The starting design is a helical minibinder set against MraZ, a transcriptional regulator from a Saprospiraceae bacterium. Its third helix supplies most of the interface, lying across target strands and neighboring helices, with the first and second helices making flanking contacts.

Target sequence: MQLLYGEYECSVDDKGRLKLPSALLRNVGGNPPYKFFVNRGFEKCLMLYPEKVWEKIVDKVNGLNSFVTEERNFIRYFFRGLRDVATDSAERILLPKPLLEFAGIQKEVVLFGYMDRVEIWDKAAYYEWADEVPAHFAAMSDRLLGNKTISGNSAEM

Starting binder: MYELLSEEEKEALEEFIKKLAKVLFKFIEELKKNKFNKEELDKLLKEFYKELARVRYEFRKKNPGLNNIYFLIAADELMRDQFREFNKIIRKQ

Folding the sequences together gives this model.
């Protein structure tokens, strides 16, 4: 499997089917049907994991102690709403309605690939989120990109 | 998630984000130096992702004992932020 990367504007049809970009499927690799797990993201989006990536994540989550309340709550959240999906002959996956509702997805989406997984966002929500600057990133960027080249040293992390 | 980390884990993540930011800075400077067509921008984006993947790989090798799920999720979120920022800059080209 190669890196999953880029932003792709797509749409979900009336039945909840999403055609995956062929460029992403080539990077997932293997042979059709391509198998994935889909779940809630940590924001109002969906997370799409190639099957082999999901297996590795489950191994790490299974190391948590379900008798510790905090770890049990994480496990419940992590697996709630999880579905396995596979591509059909038209390279589409069926997104469950409860997940579409969670993510506020009606029709237009953006697929945001990074490393070994893909996020599925309502298009408007994606660009609103993507145009924000995380506070720690801005502070770290100032330290690395040149507050030291400006006399008067004003920004620190 | 971040508040659930040990001080050792937080220090490791701080070093990680510094290295990620250096890669982002390098690629922003490449964009300033040159004018890229669509094909060249796609190639640059791919190279950016490969460099970040290398930084993550080295980070994991340096910190093999730091593998609790909260730490790993926090590291992935730092990676995600870099891709988000670079994609934003690419869109404005």
């Amino acid at each position: 499997m190669q890196l999953l990367y880029g932003e792709y504007e797509c749409s979900v049809d009336d039945k909840g089917r999403l055609k995956l970009p062929s460029a992403l499927l080539r990077n997932v690799g293997g042979n059709p049907p391509y198998k994935f797990f889909v779940n809630r993201g940590f924001e109002k989006c969906l997370m799409l994991y190639p099957e082999k990536v999901w297996e590795k994540i489950v191994d790490k989550v299974n190391g948590l102690n379900s008798f510790v309340t905090e770890e049990r709550n994480f496990i419940r959240y992590f697996f709630r709403g999880l579905r396995d999906v596979a591509t059909d002959s038209a390279e589409r996956i069926l997104l469950p309605k409860p997940l579409l509702e969670f993510a506020g997805i009606q029709k237009e989406v953006v697929l945001f690939g990074y490393m070994d997984r893909v996020e599925i966002w309502d298009k408007a929500a994606y660009y609103e989120w993507a145009d924000e600057v995380p506070a720690h990133f801005a502070a770290m960027s100032d330290r690395l990109l040149g507050n030291k080249t400006i006399s008067g040293n004003s920004a620190e992390m | 998630m971040y508040e659930l980390l040990s001080e050792e884990e937080k220090e490791a993540l701080e070093e990680f984000i510094k290295k990620l930011a250096k890669v982002l800075f390098k690629f922003i400077e490449e964009l300033k130096k040159n004018k890229f067509n669509k094909e060249e921008l796609d190639k640059l984006l791919k190279e950016f992702y490969k460099e970040l993947a290398r930084v993550r790989y080295e980070f994991r090798k340096k910190n093999p004992g730091l593998n609790n799920i909260y730490f790993l999720i926090a590291a992935d979120e730092l990676m995600r932020d870099q891709f988000r920022e670079f994609n934003k800059i690419i869109r404005k080209q």

All structures and effects on binding here are computational predictions, not measurements. Each variant is compared with the parent sequence, the best design up to that point. Mutations are always in the binder, and the residues they contact belong to the target.

We begin with Leu72Met + Arg91Tyr, predicted to bind far worse than the parent sequence. In the third helix, Leu72 rests against target Lys60, while Arg91 forms salt bridges with target Glu7 and Asp131 and leans on Tyr127. The variant has no reliable placement. Tyrosine cannot replace those charge pairs, a plausible cause, though the mutations are not separated.

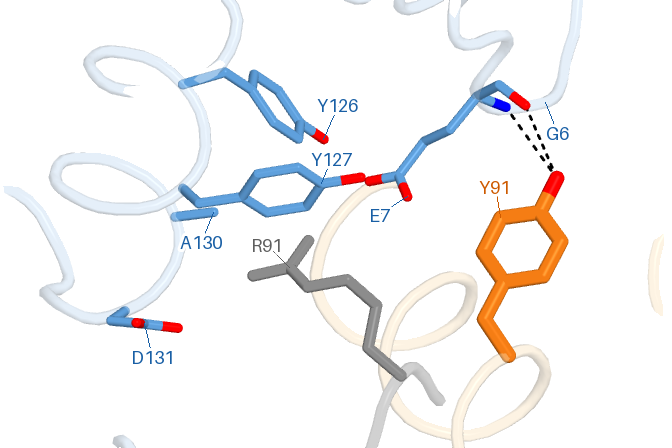
Arg91Tyr near target Glu7, Tyr127 and Asp131, with the old side chain gray, the new one orange and target residues blue. These views use one predicted model apiece and draw its polar contacts as dashes; the text goes by what most predictions agree on, which may be fewer bonds.

Arg80Gln gives a much weaker predicted hit. Arg80, in the third helix, lies against target Phe112, Tyr114 and Trp129 and pairs with Glu43 and Glu119. With glutamine, no dependable complex emerges. This aromatic, acidic site seems to need arginine's reach and positive charge.

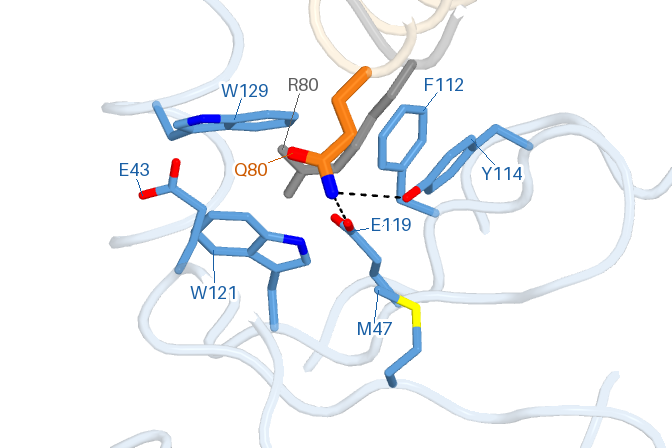
Arg80Gln among target Glu43, Phe112, Tyr114, Glu119 and Trp129.

For Phe83Ile + Asn87Gln, the computed affinity holds steady. Isoleucine keeps the third helix against target Phe112 and Tyr114 but loses Met115, which binder Tyr49 and Leu52 now reach. Glutamine touches target Glu7 as asparagine did. Both swaps preserve the general chemistry, and the parent stays.

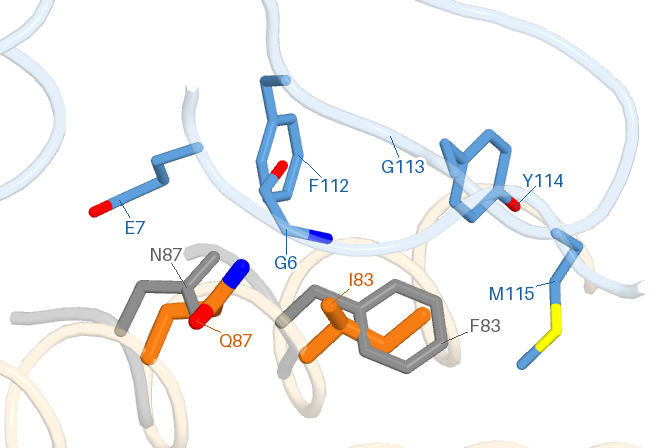
Phe83Ile + Asn87Gln beside target Glu7, Phe112, Tyr114 and Met115.

Ile17Tyr + Ala74Val is predicted to be affinity-neutral. In the first helix, tyrosine extends the contact with target Met140 to Phe137 and Leu144. In the third, valine reaches His136, where alanine had no steady partner. Binder Arg91, however, loses its bridge to Asp131. The added packing brings no net gain, and the pair is dropped.

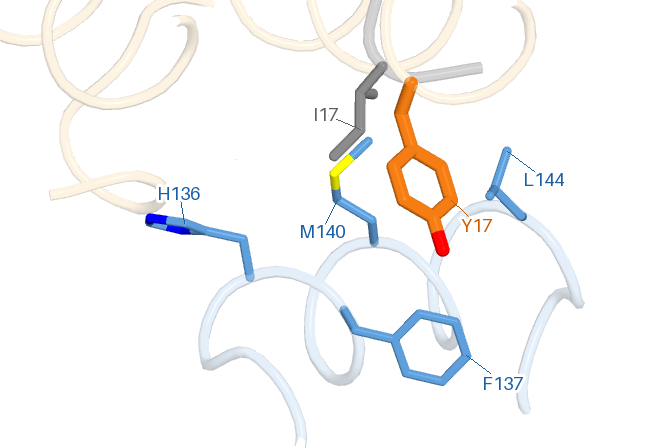
Ile17Tyr with target His136, Phe137, Met140 and Leu144.

The binder bearing Arg91Thr badly underperforms the parent sequence in the model, and its position on the target becomes uncertain. This time the arginine changes alone. Short, neutral threonine cannot form salt bridges to target Glu7 and Asp131, supporting the idea that this position needs a long cation.

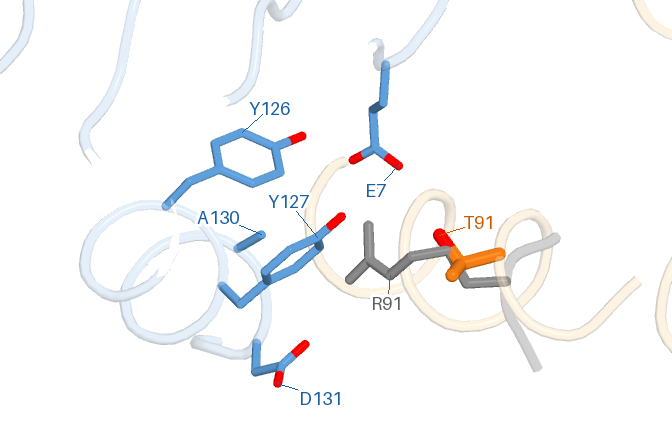
Arg91Thr laid onto the parent's pose, near target Glu7, Tyr127 and Asp131.

According to the prediction, Arg56Gln + Ala74Val binds better, and it becomes the parent sequence. Neither old residue has a steady target contact. Gln56, in the second helix, just grazes target Met115, and Val74 still has no regular partner. Elsewhere, binder Phe83 gains target Tyr5 while Leu45 loses it. These small changes neither explain the gain nor single out a mutation.

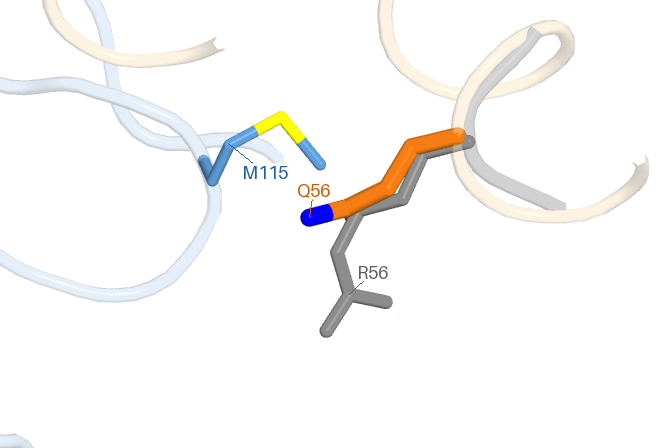
Arg56Gln next to target Met115.

Met79Val is a stronger predicted hit and is carried forward too. Both side chains sit against target Met115 from the third helix. Compact, less flexible valine may let the binder settle differently: in the first helix, binder Glu7, Lys10 and Glu14 all gain contact with target Arg143.

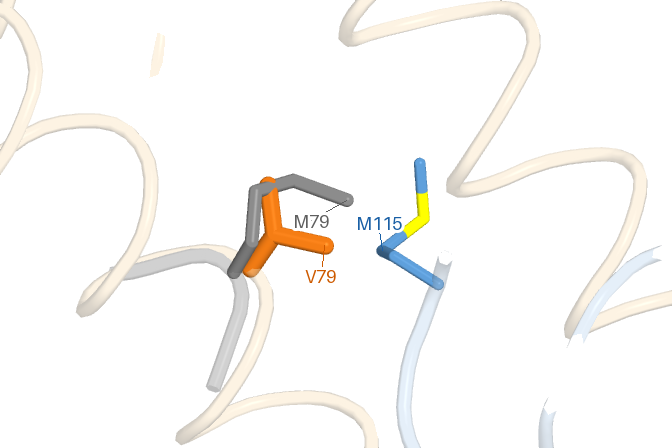
Met79Val against target Met115.

With binder Glu7Tyr + Tyr49Glu, predicted affinity declines sharply. Tyrosine at position 7 gives up the salt bridge to target Arg143 and finds no steady replacement. In the second helix, Glu49 touches target Leu3 instead of Tyr5, and the pose shifts. Either the lost charge pair or an acid placed on a hydrophobic patch could be responsible.

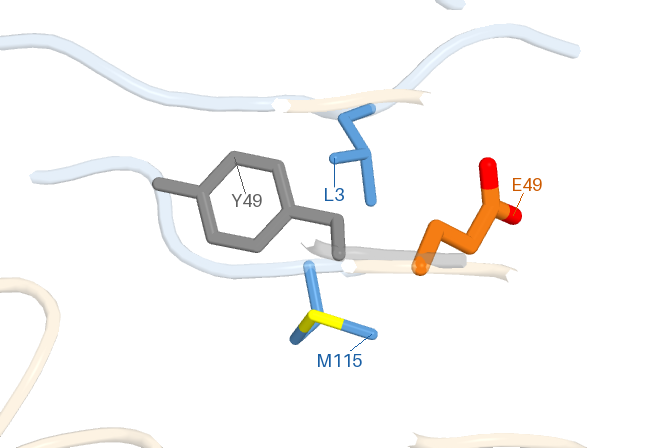
Tyr49Glu near target Leu3 and Met115, with the old binder laid onto the new pose.

The model marks Arg80His + Glu85Leu as strongly affinity-reducing. Histidine keeps the aromatic neighbors and hydrogen-bonds to target Glu119, but the salt bridges to Glu43 and Glu119 disappear. Further along the third helix, Leu85 lies against Pro134 and Phe137, where glutamate only brushed Glu132 and Pro134. Losing Arg80's charge fits the glutamine result, although Leu85 may contribute.

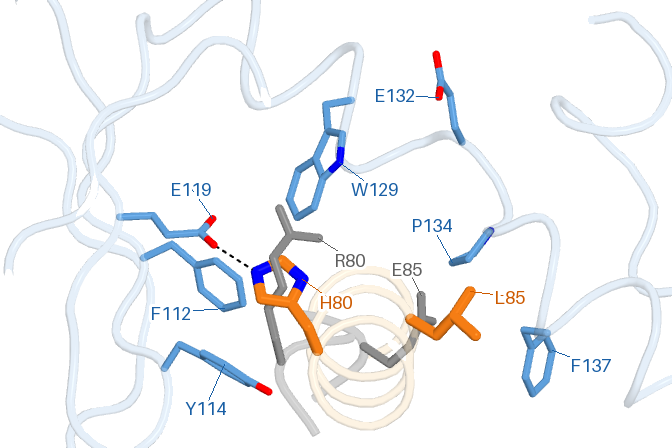
Arg80His + Glu85Leu with target Phe112, Tyr114, Glu119, Trp129, Pro134 and Phe137.

Glu85Tyr underperforms the parent sequence in the prediction. The ring trades glutamate's faint contacts for equally faint ones with target Val133 and Ile150, while binder Glu7, Lys10 and Glu14 lose target Arg143. A residue at the edge may thus influence how the whole binder sits.

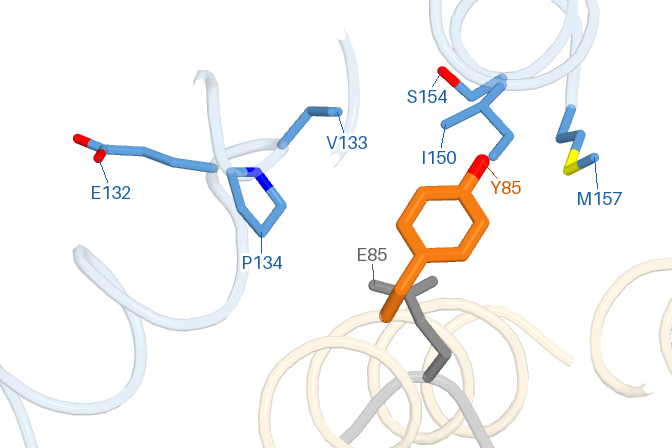
Glu85Tyr near target Glu132, Val133, Pro134 and Ile150.

Tyr2Ile + Arg84Ala is predicted to bind better and becomes the parent sequence. In the binder's opening loop, Ile2 extends the contact with target Met140 to Arg143 and Leu144. In the third helix, alanine gives up arginine's hydrogen bonds to the backbone of Trp129 and Glu132, but nestles against Phe112, Trp129 and Val133. The pose shifts, moving binder Lys10 and Leu13 onto target Leu144 as the first helix leaves Arg143. Closer nonpolar packing may outweigh the lost polar bonds, with credit belonging to the pair.

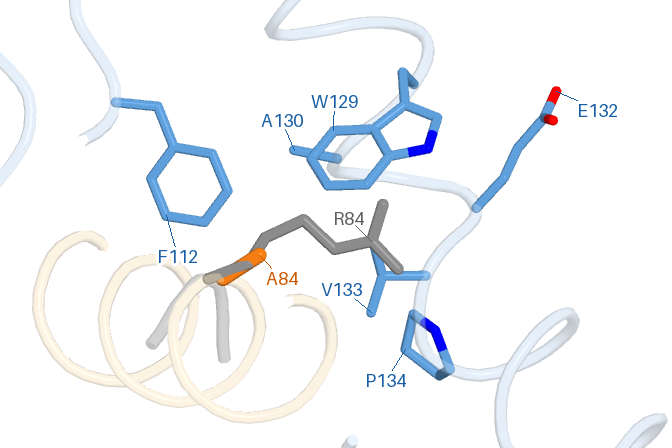
Arg84Ala beside target Phe112, Trp129, Glu132 and Val133.

Glu14Leu + Leu24Ile, both in the first helix, makes a far weaker predicted hit. In the parent, Glu14 rests on target Leu144 and Leu145, while Leu24 has no steady target contact. The variant cannot be placed with confidence, so there are no new contacts to interpret.

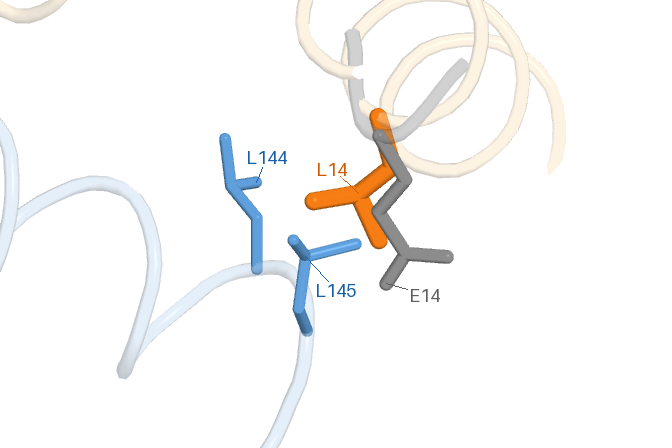
Glu14Leu laid onto the parent's pose, beside target Leu144 and Leu145.

For Lys50Ile + Gln82Ala, modelled affinity falls steeply. In the second helix, isoleucine firms up lysine's marginal contact with target Leu3. In the third, alanine barely reaches Phe137, which glutamine covered, and binder Phe83 loses target Tyr5. Thinner packing around these aromatics may be the cost, though either mutation could cause the drop.

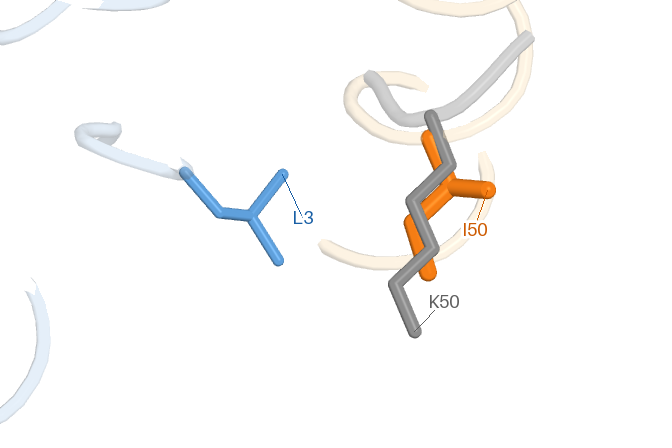
Lys50Ile next to target Leu3.

Ala21Ser + Ala53Gly is computed to be strongly affinity-reducing. Ser21, in the first helix, grazes target Phe137, where alanine had no steady contact. Gly53 nearly loses the second helix's alanine contact with Met115, and binder Gln56 loses Met115 too. Both replacements favor helices less than alanine, so the binder's own structure may also suffer.

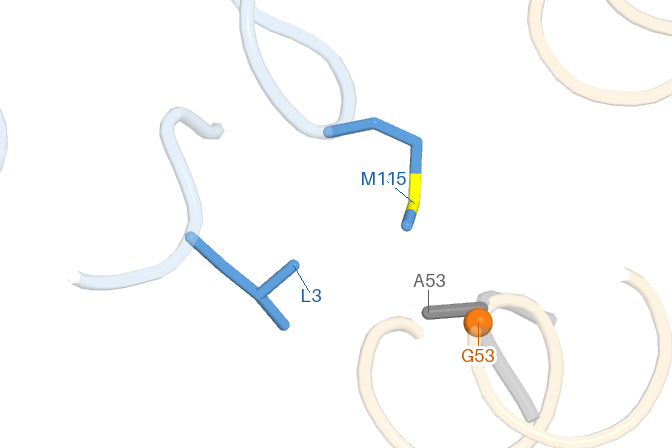
Ala53Gly near target Leu3 and Met115.

The binder bearing Glu14Arg + Phe83Glu is predicted to fall far short of the parent sequence, and it finds no convincing pose. Arg14 reverses a charge beside target Leu144 and Leu145. Glu83 replaces a ring that sat among Tyr5, Phe112, Tyr114 and Met115. Burying an acid there is probably costly, but its effect is not isolated.

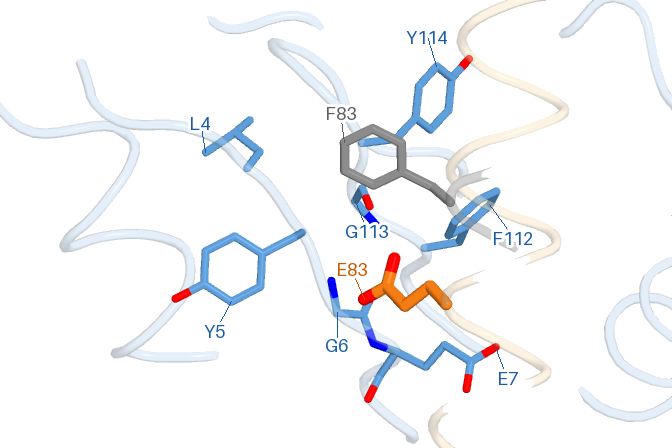
Phe83Glu laid onto the parent's pose, among target Tyr5, Phe112 and Tyr114.

According to the prediction, Glu85Thr binds much worse. Glutamate now rests on target Pro134, whereas threonine only skims Val133 and Pro134. So small a contact change hardly explains the drop. Since the leucine and tyrosine variants also lost ground, glutamate's charge may matter.

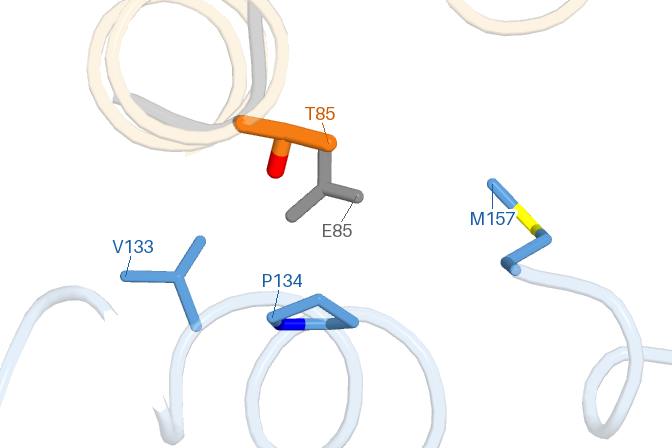
Glu85Thr beside target Val133 and Pro134.

Glu14Leu alone is a comparable predicted hit, and the parent stays. Leucine touches target Leu144 and Leu145 just as glutamate does, while binder Ile17 loses Leu144. This points to Leu24Ile, or the combination, as the source of the earlier loss. The branched isoleucine may disturb the binder's own packing.

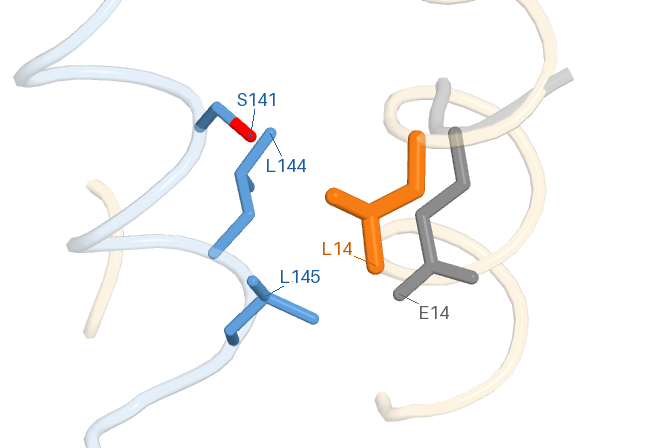
Glu14Leu with target Ser141, Leu144 and Leu145.

For Asn67Thr, predicted affinity declines greatly. Neither side chain steadily touches the target from this binder loop, yet the pose shifts and binder Gln56 loses target Met115. Direct contacts offer little explanation; asparagine may help shape the turn into the third helix.

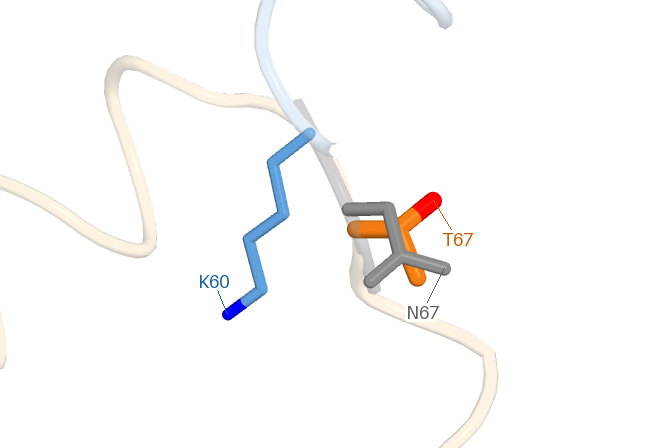
Asn67Thr near target Lys60.

The best design overall carries Tyr2Ile + Arg56Gln + Ala74Val + Met79Val + Arg84Ala. It is predicted to bind far better than the starting design, with a confidently modelled interface.

Final binder: MIELLSEEEKEALEEFIKKLAKVLFKFIEELKKNKFNKEELDKLLKEFYKELARVQYEFRKKNPGLNNIYFLIVADELVRDQFAEFNKIIRKQ

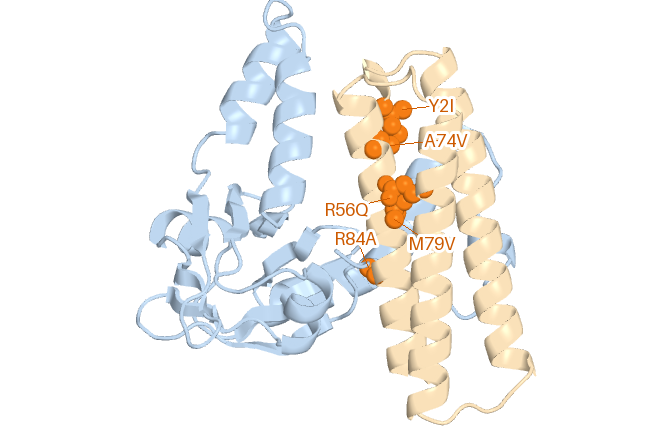
The final complex, with the target pale blue, the binder pale orange and side chains that differ from the start as orange spheres.

The predictions favor a third helix anchored by long, positive side chains: binder Arg80 at target Glu43 and Glu119, and binder Arg91 at target Glu7. Between them, position 83 suits a hydrophobic residue facing target Phe112 and Tyr114, and alanine fits at 84 against Trp129. Target Met115 is well served by the binder's compact Val79 and Ala53. Binder Ile2, Leu13 and Ile17 provide nonpolar cover for the target helix bearing Phe137, Met140 and Leu144, while position 14 accepts glutamate or leucine.

The predictions argue against removing either anchoring arginine or replacing binder Glu85 or Asn67, however slight the contacts of those last two look. Less certainly, because the evidence comes from paired mutations, they discourage acids at binder positions 49 and 83, smaller residues at 53 and 82, and isoleucine at 24.